# Substitutions in a minibinder against a CesT-family chaperone

The target is a type III secretion chaperone of the CesT family from *Succinatimonas*.

Target sequence: MSTDNGNISNIVESVANALDLDIEWKDSLSGTIDLYGVPLVFSFEQGTLFFKSSLGTPPDEMFENAKFWRLLMEQNNFYCRLAGASLGYDAENGIISFQWAWPLVDINAARLENMLLNYSKGLEHMQTLVHQGVQEQHNEAQSFAEASLIRV

Starting binder sequence: MSEEEYRKRIDGLLKFMKKLFKKVIENPELYNFEEFKESAISYIKRKGLDEEGKRYLEEVEKAKNMDELKEVLKKILS

A model of the two together, with the target as the first chain:
Amino acid sequence: MSTDNGNISNIVESVANALDLDIEWKDSLSGTIDLYGVPLVFSFEQGTLFFKSSLGTPPDEMFENAKFWRLLMEQNNFYCRLAGASLGYDAENGIISFQWAWPLVDINAARLENMLLNYSKGLEHMQTLVHQGVQEQHNEAQSFAEASLIRV
Amino acid sequence: MSEEEYRKRIDGLLKFMKKLFKKVIENPELYNFEEFKESAISYIKRKGLDEEGKRYLEEVEKAKNMDELKEVLKKILS
């Protein structure tokens, strides 16, 4: 018998326990892992483990900024392909998503830990990149407000 | 997201990476050298490049295998 649904759930639980991570299970094959305040939504479907995390909702000014979207597309090209992750825009929820799919062959705890490491590295990088964009918009708005005689 | 929310997220991911570094120290043969070397570099840069951080960064960059990386991780976590 090949590794199946019960085995993947046990491996996820084992890794979470070893790393002191909280899991909120939705069902036996999906749920949310809390990476110390950073949600990681996971699901296991047809031999593939999927991860998804939100990078947040872009402010309207940022959403309309073509340079921002070109930067994100650049990240989604070379770097994300090498790391196996991708960026998406979830229009239904209005969020920029960071996503990963990994076909599992002979999964074990150490392999899942390596996957989570790579995922967290990519997520850290992209969260910083998005935050830098938001910070630049905030600084510009604050500078304009300070230059006016009336603040809004 | 606010600066406070951003910092909390980054700190959480660093805490997670630190937990994994401890696993590497315990069983280095189970983990990928290049992936953990890159993670160690990122971790050090996020904690700050004071004199201690610069020394650790140099040591991590010089590491050629997991055994050497393991010894630097021990220093970083101590």

All structures and binding outcomes described here are computed rather than measured.

## 1. G12->Q

The first variant carries G12->Q, and the prediction is reduced binding. G12, in the binder's first helix, only grazes target L35 and Y36. Glutamine rests against Y36 and hydrogen-bonds to its backbone, but binder Y6 and R9 lose contacts with target Q127, and binder L13 leaves target V38. The added side chain may displace the neighbouring stretch of helix. The starting design remains the reference.

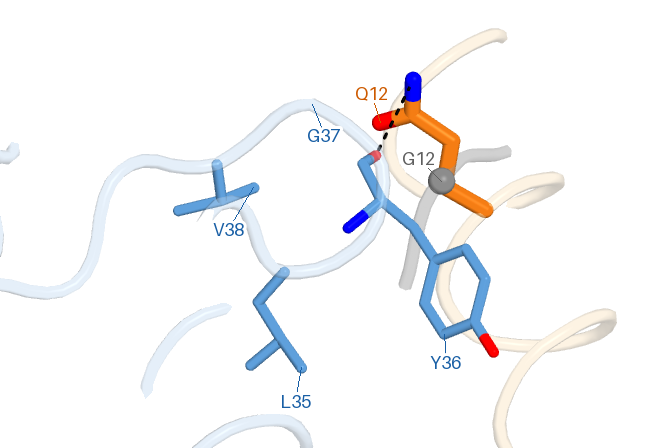
G12->Q beside target L35, Y36, G37 and V38, with the old side chain in gray, the new one in orange and target residues in blue. In every panel, a dashed line is a polar contact in that particular model; the discussion ignores those that don't recur across predictions.

## 2. K8->Y + G12->Y

K8->Y + G12->Y, within the first helix, is predicted to disfavor binding strongly. Binder K8 has no stable contact to lose, while G12 lies close to target L35 and Y36. The variant cannot be placed reliably on the target, so its contacts are unknown. Crowding at position 12 would agree with the glutamine result, although K8->Y may contribute.

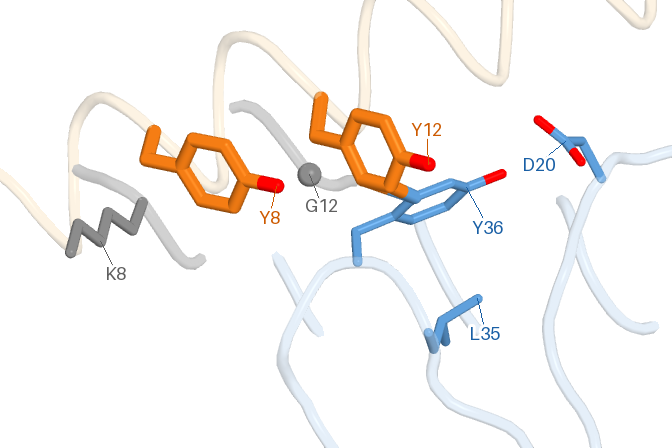
K8->Y + G12->Y, shown with target D20, L35 and Y36.

## 3. F16->Y + K23->N

Predicted binding with F16->Y + K23->N worsens greatly. In the first helix, binder F16 sits among target L19, L21, L35, Y36, L116 and S120, and binder K23 forms a salt bridge with target E113. No dependable bound structure emerges for the variant. A hydroxyl in largely nonpolar surroundings and the loss of a charge pair are both plausible costs.

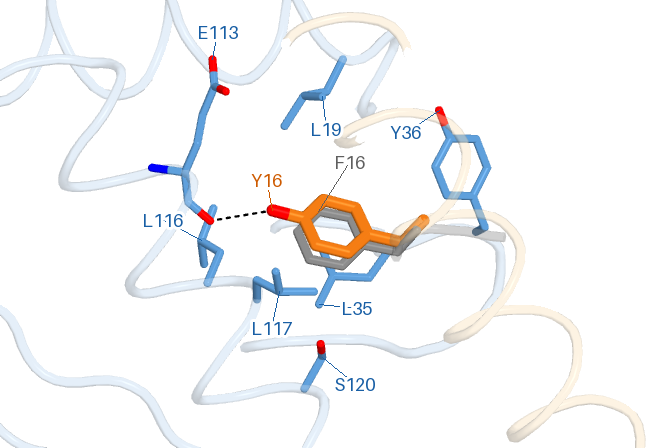
F16->Y among target L19, L35, Y36, E113, L116, L117 and S120.

## 4. L20->I + F36->V

L20->I + F36->V greatly improves predicted affinity for the target. At position 20 of the first helix, isoleucine keeps leucine's contacts with target L19, E113 and L117. In the second helix, V36 only skims target L117, against which phenylalanine rests. Binder M17 gains contact with target S120, while binder Y31 loses its packing against target E113. The two β-branched residues may let the helices settle better around L117, but their contributions cannot be separated. This variant becomes the reference.

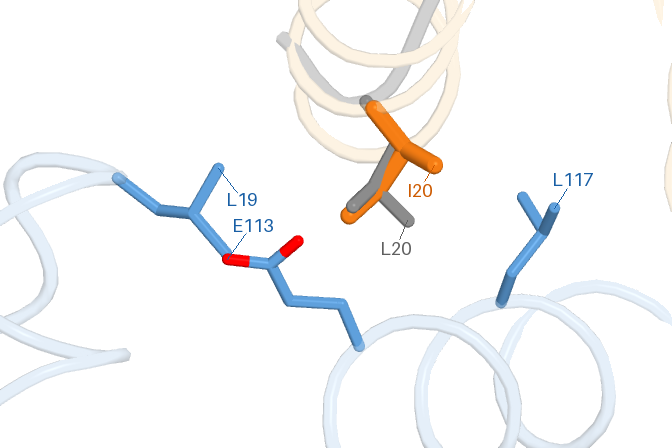
L20->I beside target L19, E113 and L117.

## 5. E3->D + G12->M

The computed effect of E3->D + G12->M is highly unfavorable for binding. At the start of the first helix, aspartate keeps glutamate's hydrogen bond to target H131 and adds another to Q135. Binder M12 leans on target Y36, while binder K19 moves from Y36 to target L19. Because the other replacements of G12 also accompany losses, bulk beside this target loop is the likelier cause.

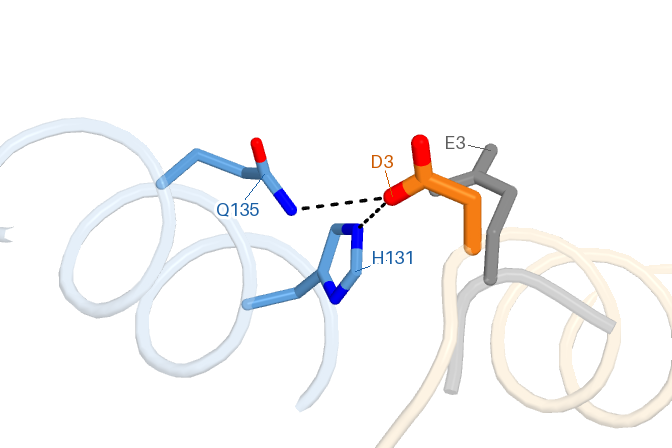
E3->D beside target H131 and Q135.

## 6. S2->Q + F16->Y

S2->Q + F16->Y is estimated to diminish binding. Binder S2, in the N-terminal loop, has a marginal contact with target H131 that glutamine does not sustain. Relative to phenylalanine, binder Y16 gives up target L21 and S120, reaches L117 and hydrogen-bonds to the E113 backbone. Both variants containing Y16 fare poorly, suggesting that this bond does not repay the burial of a hydroxyl, though neither isolates the substitution.

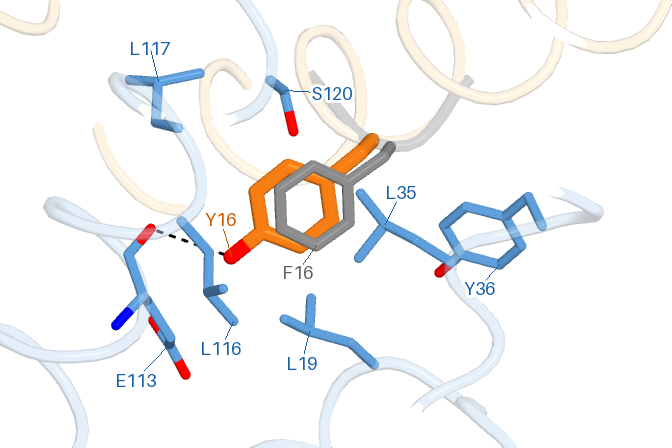
F16->Y, shown with target L19, L35, Y36, E113, L116, L117 and S120.

## 7. F21->I

For F21->I, the prediction is sharply reduced binding. Binder F21 reaches from the first helix to target L117, whereas isoleucine makes no lasting target contact. Binder I20 also loses target E113, binder L30 loses target A110, and binder K19 shifts from target Y36 to L19. These dispersed changes suggest that the aromatic ring supports the shape of the binding face.

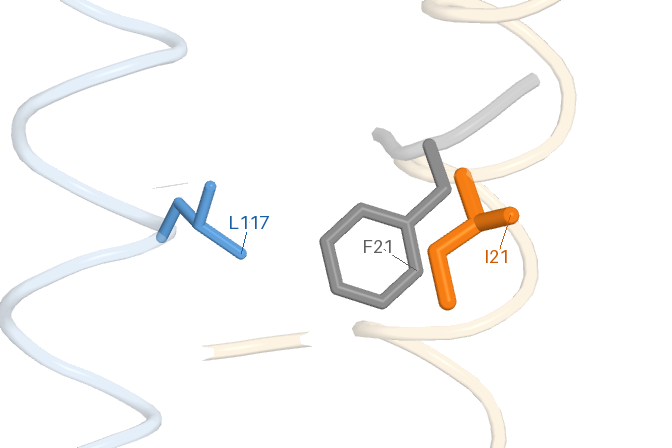
F21->I beside target L117.

## 8. E3->D

E3->D, at the edge of the binding region, has a neutral influence on predicted binding. Either acidic side chain hydrogen-bonds to target H131, so the difference in length appears unimportant. This result also points to G12->M as the source of the loss in variant 5. The reference keeps E3.

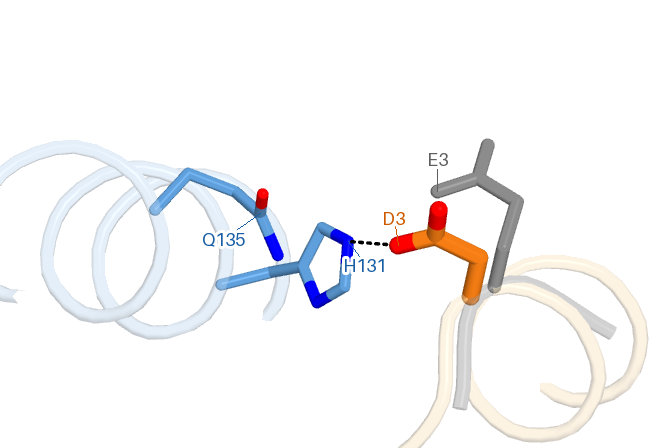
E3->D, shown with target H131 and Q135.

## 9. F16->V

Modelled binding with F16->V improves. Valine retains target L35 and Y36 but gives up the ring's contacts with L19, L21, L116 and S120. Its neighbours partly take over, as binder K19 meets target L19 and binder I20 meets target L116. A compact nonpolar residue may allow the first helix to seat more comfortably, even though it touches less of the target itself. The substitution joins the reference.

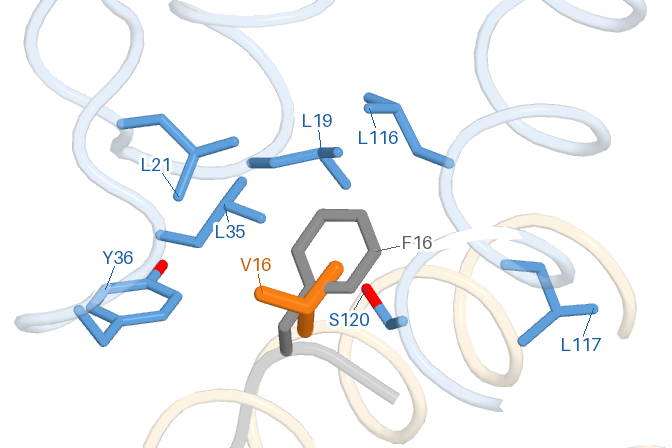
F16->V among target L19, L21, L35, Y36, L116, L117 and S120.

## 10. I10->M

I10->M leaves predicted affinity essentially as it is. Both side chains extend from the first helix to lie against target E124 and Q127. A nonpolar residue of about this size seems sufficient, whether branched or not, and the reference keeps I10.

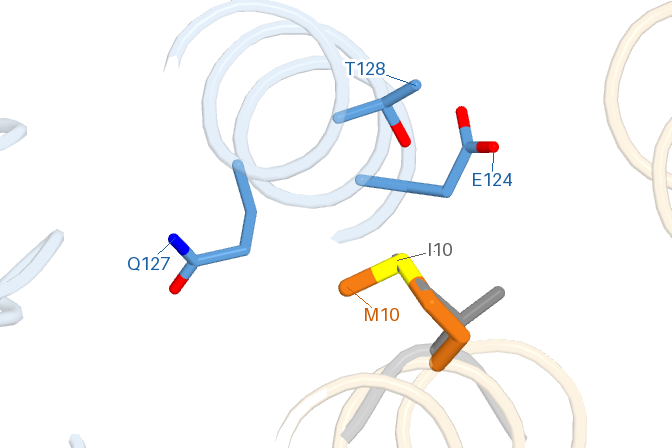
I10->M beside target E124, Q127 and T128.

## 11. E38->D

The expected effect of E38->D is neutral for binding. Binder E38, in the second helix, forms a salt bridge with target K121, which the shorter aspartate scarcely reaches. The bridge apparently contributes little, perhaps because water competes for both charges. The reference is unchanged.

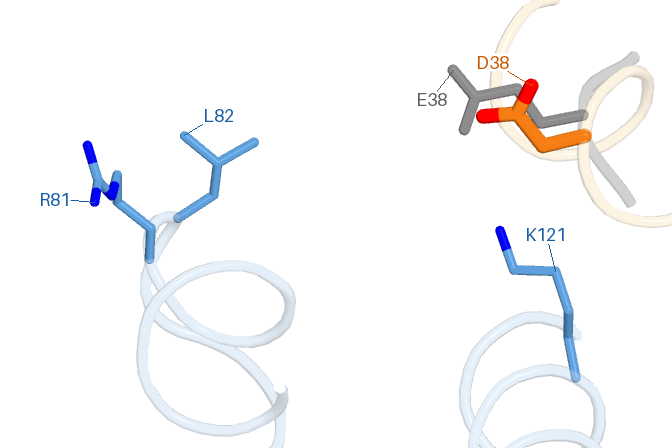
E38->D, shown with target R81, L82 and K121.

## 12. F21->W + E35->D

F21->W + E35->D is estimated to boost binding. Tryptophan keeps binder position 21 aromatic, although its contact with target L117 is fainter. In the second helix, D35 preserves glutamate's hydrogen bond to target N114 and also bonds to and rests against N118. Nearby, the backbone of binder N32 bonds to target N114, binder V36 closes on target L117, and binder S42 bonds to target E124, while binder R46 loses its packing against E124. The second helix may fit more closely, but neither substitution can take sole credit. Both enter the reference.

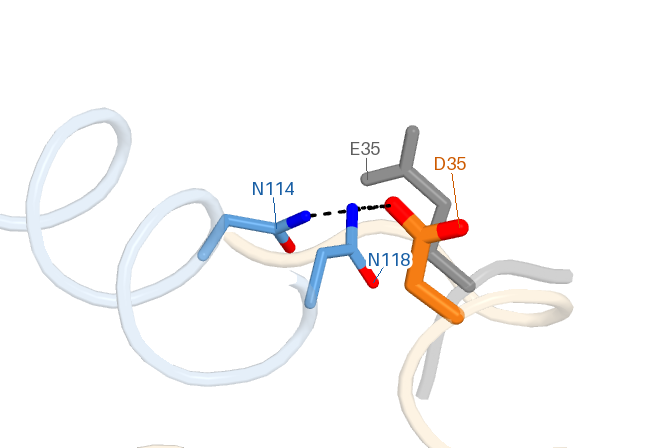
E35->D beside target N114 and N118.

## 13. I10->Q + W21->L

With I10->Q + W21->L, the prediction is greatly reduced binding. Where isoleucine lies against target E124 and Q127, binder Q10 hydrogen-bonds to both and to T128. Binder L21 contacts target L117 more fully than tryptophan does, yet binder M1, V16 and Y31 lose packing against target Q127, S120 and E113, respectively. Removing the ring echoes F21->I, and stripping water from glutamine may impose a further cost.

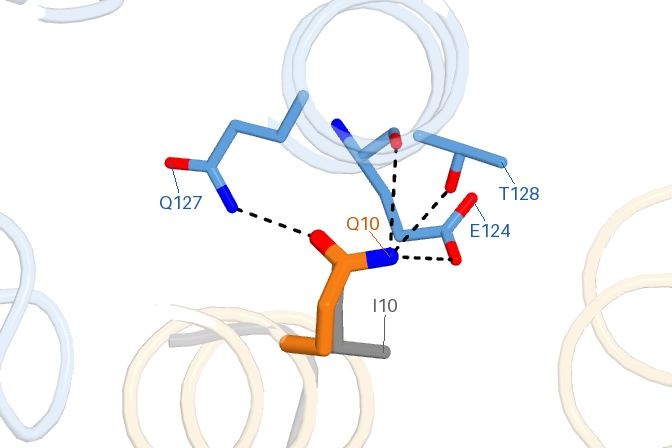
I10->Q beside target E124, Q127 and T128.

## 14. L30->A + D35->K

L30->A + D35->K, in the connecting loop and second helix, is expected to disfavor binding. Alanine gives up leucine's contact with target A110, though its backbone bonds to target N114. Lysine still lies against target N118 but loses aspartate's hydrogen bonds to N114 and N118. Either the smaller nonpolar surface or the missing hydrogen-bond acceptor could account for the decline.

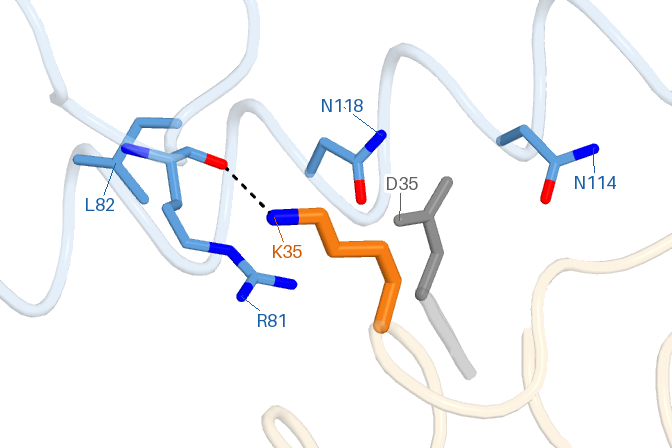
D35->K, shown with target R81, L82, N114 and N118.

## 15. R9->Q + L13->Y

Computed binding with R9->Q + L13->Y worsens markedly. In the first helix, glutamine retains target V38 and Q127 but lacks arginine's hydrogen bond to the backbone of target S54. Tyrosine keeps leucine's contacts with target V38, L123 and E124 while losing L35 and S120. Binder I10, K23 and S42 also shed contacts. Shorter reach at position 9 and a poorly fitting ring at position 13 are both possible causes.

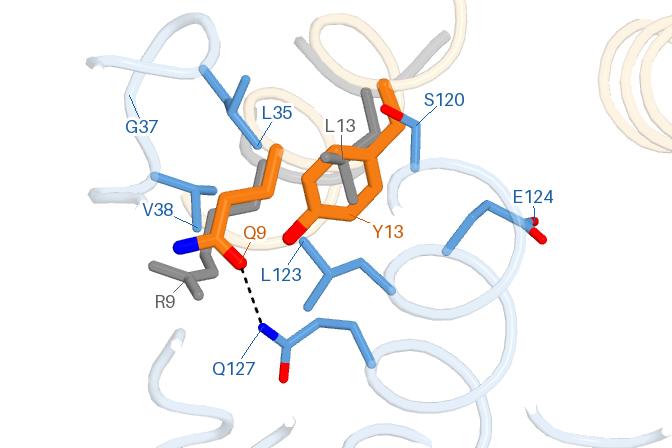
R9->Q + L13->Y among target L35, G37, V38, S120, L123, E124 and Q127.

## 16. M17->D

M17->D leaves modelled affinity about the same. Binder M17, in the first helix, lies across target L117, S120 and K121. Aspartate keeps L117 and hydrogen-bonds to S120, but approaches the like charge of target E124. The backbone of binder L13 also bonds to S120, while binder I10, L13 and V16 lose some packing. Gains and losses may cancel, and the reference retains M17.

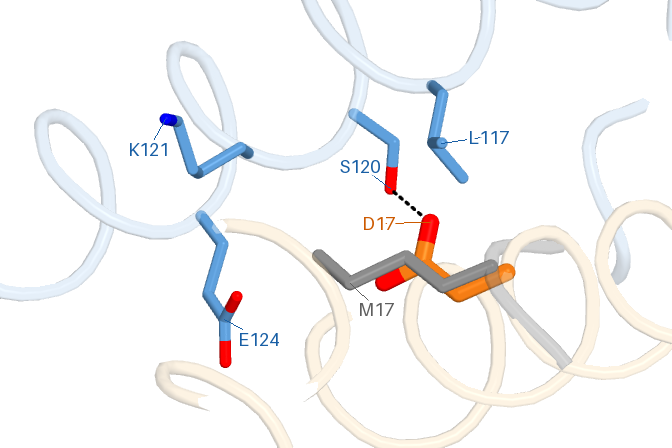
M17->D beside target L117, S120, K121 and E124.

## 17. K15->E + M17->R

The predicted effect of K15->E + M17->R is neutral for binding. Position 15 of the first helix rests against target Y36 with either charge. Binder R17 contacts target L117 and K121 and adds a salt bridge to E124, while binder R46 gains packing and V16, V36 and E38 lose some. Taken with M17->D, this suggests little charge preference at position 17, although the paired substitutions could offset each other. Neither is carried forward.

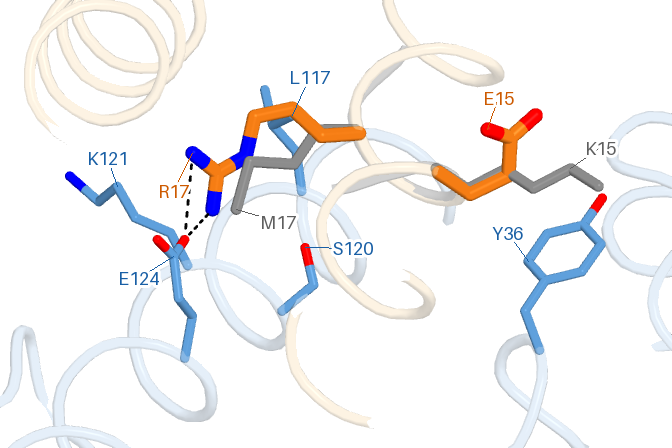
K15->E + M17->R, shown with target Y36, L117, S120, K121 and E124.

## The final design and the preferences of the target

The best design is variant 12, which carries F16->V + L20->I + F21->W + E35->D + F36->V relative to the start. It is predicted to bind far better than the starting design, and its interface is modelled with confidence.

Final binder sequence: MSEEEYRKRIDGLLKVMKKIWKKVIENPELYNFEDVKESAISYIKRKGLDEEGKRYLEEVEKAKNMDELKEVLKKILS

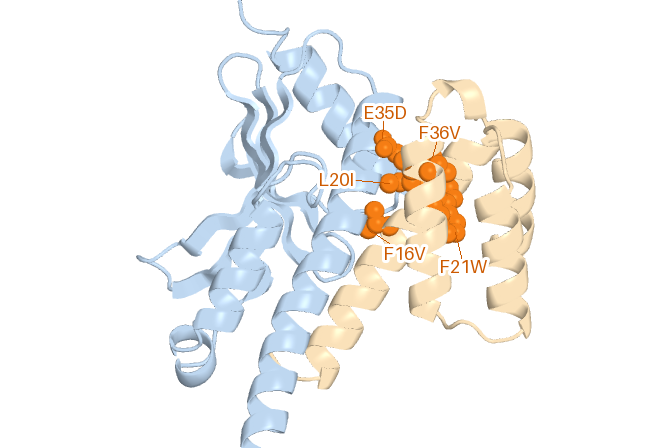
The final complex, with the target in pale blue, the binder in pale orange and the side chains that differ from the start as orange spheres.

The predictions favor a first helix that presents aliphatic side chains of modest size to the target surface formed by L19, L35, Y36, V38, L116, L117 and L123. Binder L13, V16 and I20 fill this role, joined by V36 from the second helix. They also favor glycine at binder position 12 and an aromatic residue at 21. Of the retained substitutions, only F16->V is supported in isolation.

Around this centre, the favored design uses binder R9 to reach target S54 and Q127, and binder D35 to hydrogen-bond with target N114 and N118. Binder I10 and L30 supply nonpolar contact. Binder Y6 and R46 engage the region of target T128, and binder Y31 bonds to target E113, but no variant tests their importance. Binder positions 3, 10 and 38 accept conservative changes, while 15 and 17 appear tolerant of either charge.

The predictions argue against bulk at binder position 12 and against losing the ring at 21. With less certainty, because the evidence comes from paired substitutions, they also disfavor tyrosine at 13 or 16, glutamine at 9 or 10, asparagine at 23, alanine at 30 and lysine at 35. Overall, they appear to favor a comfortable fit of both helices over extra contacts from any single side chain.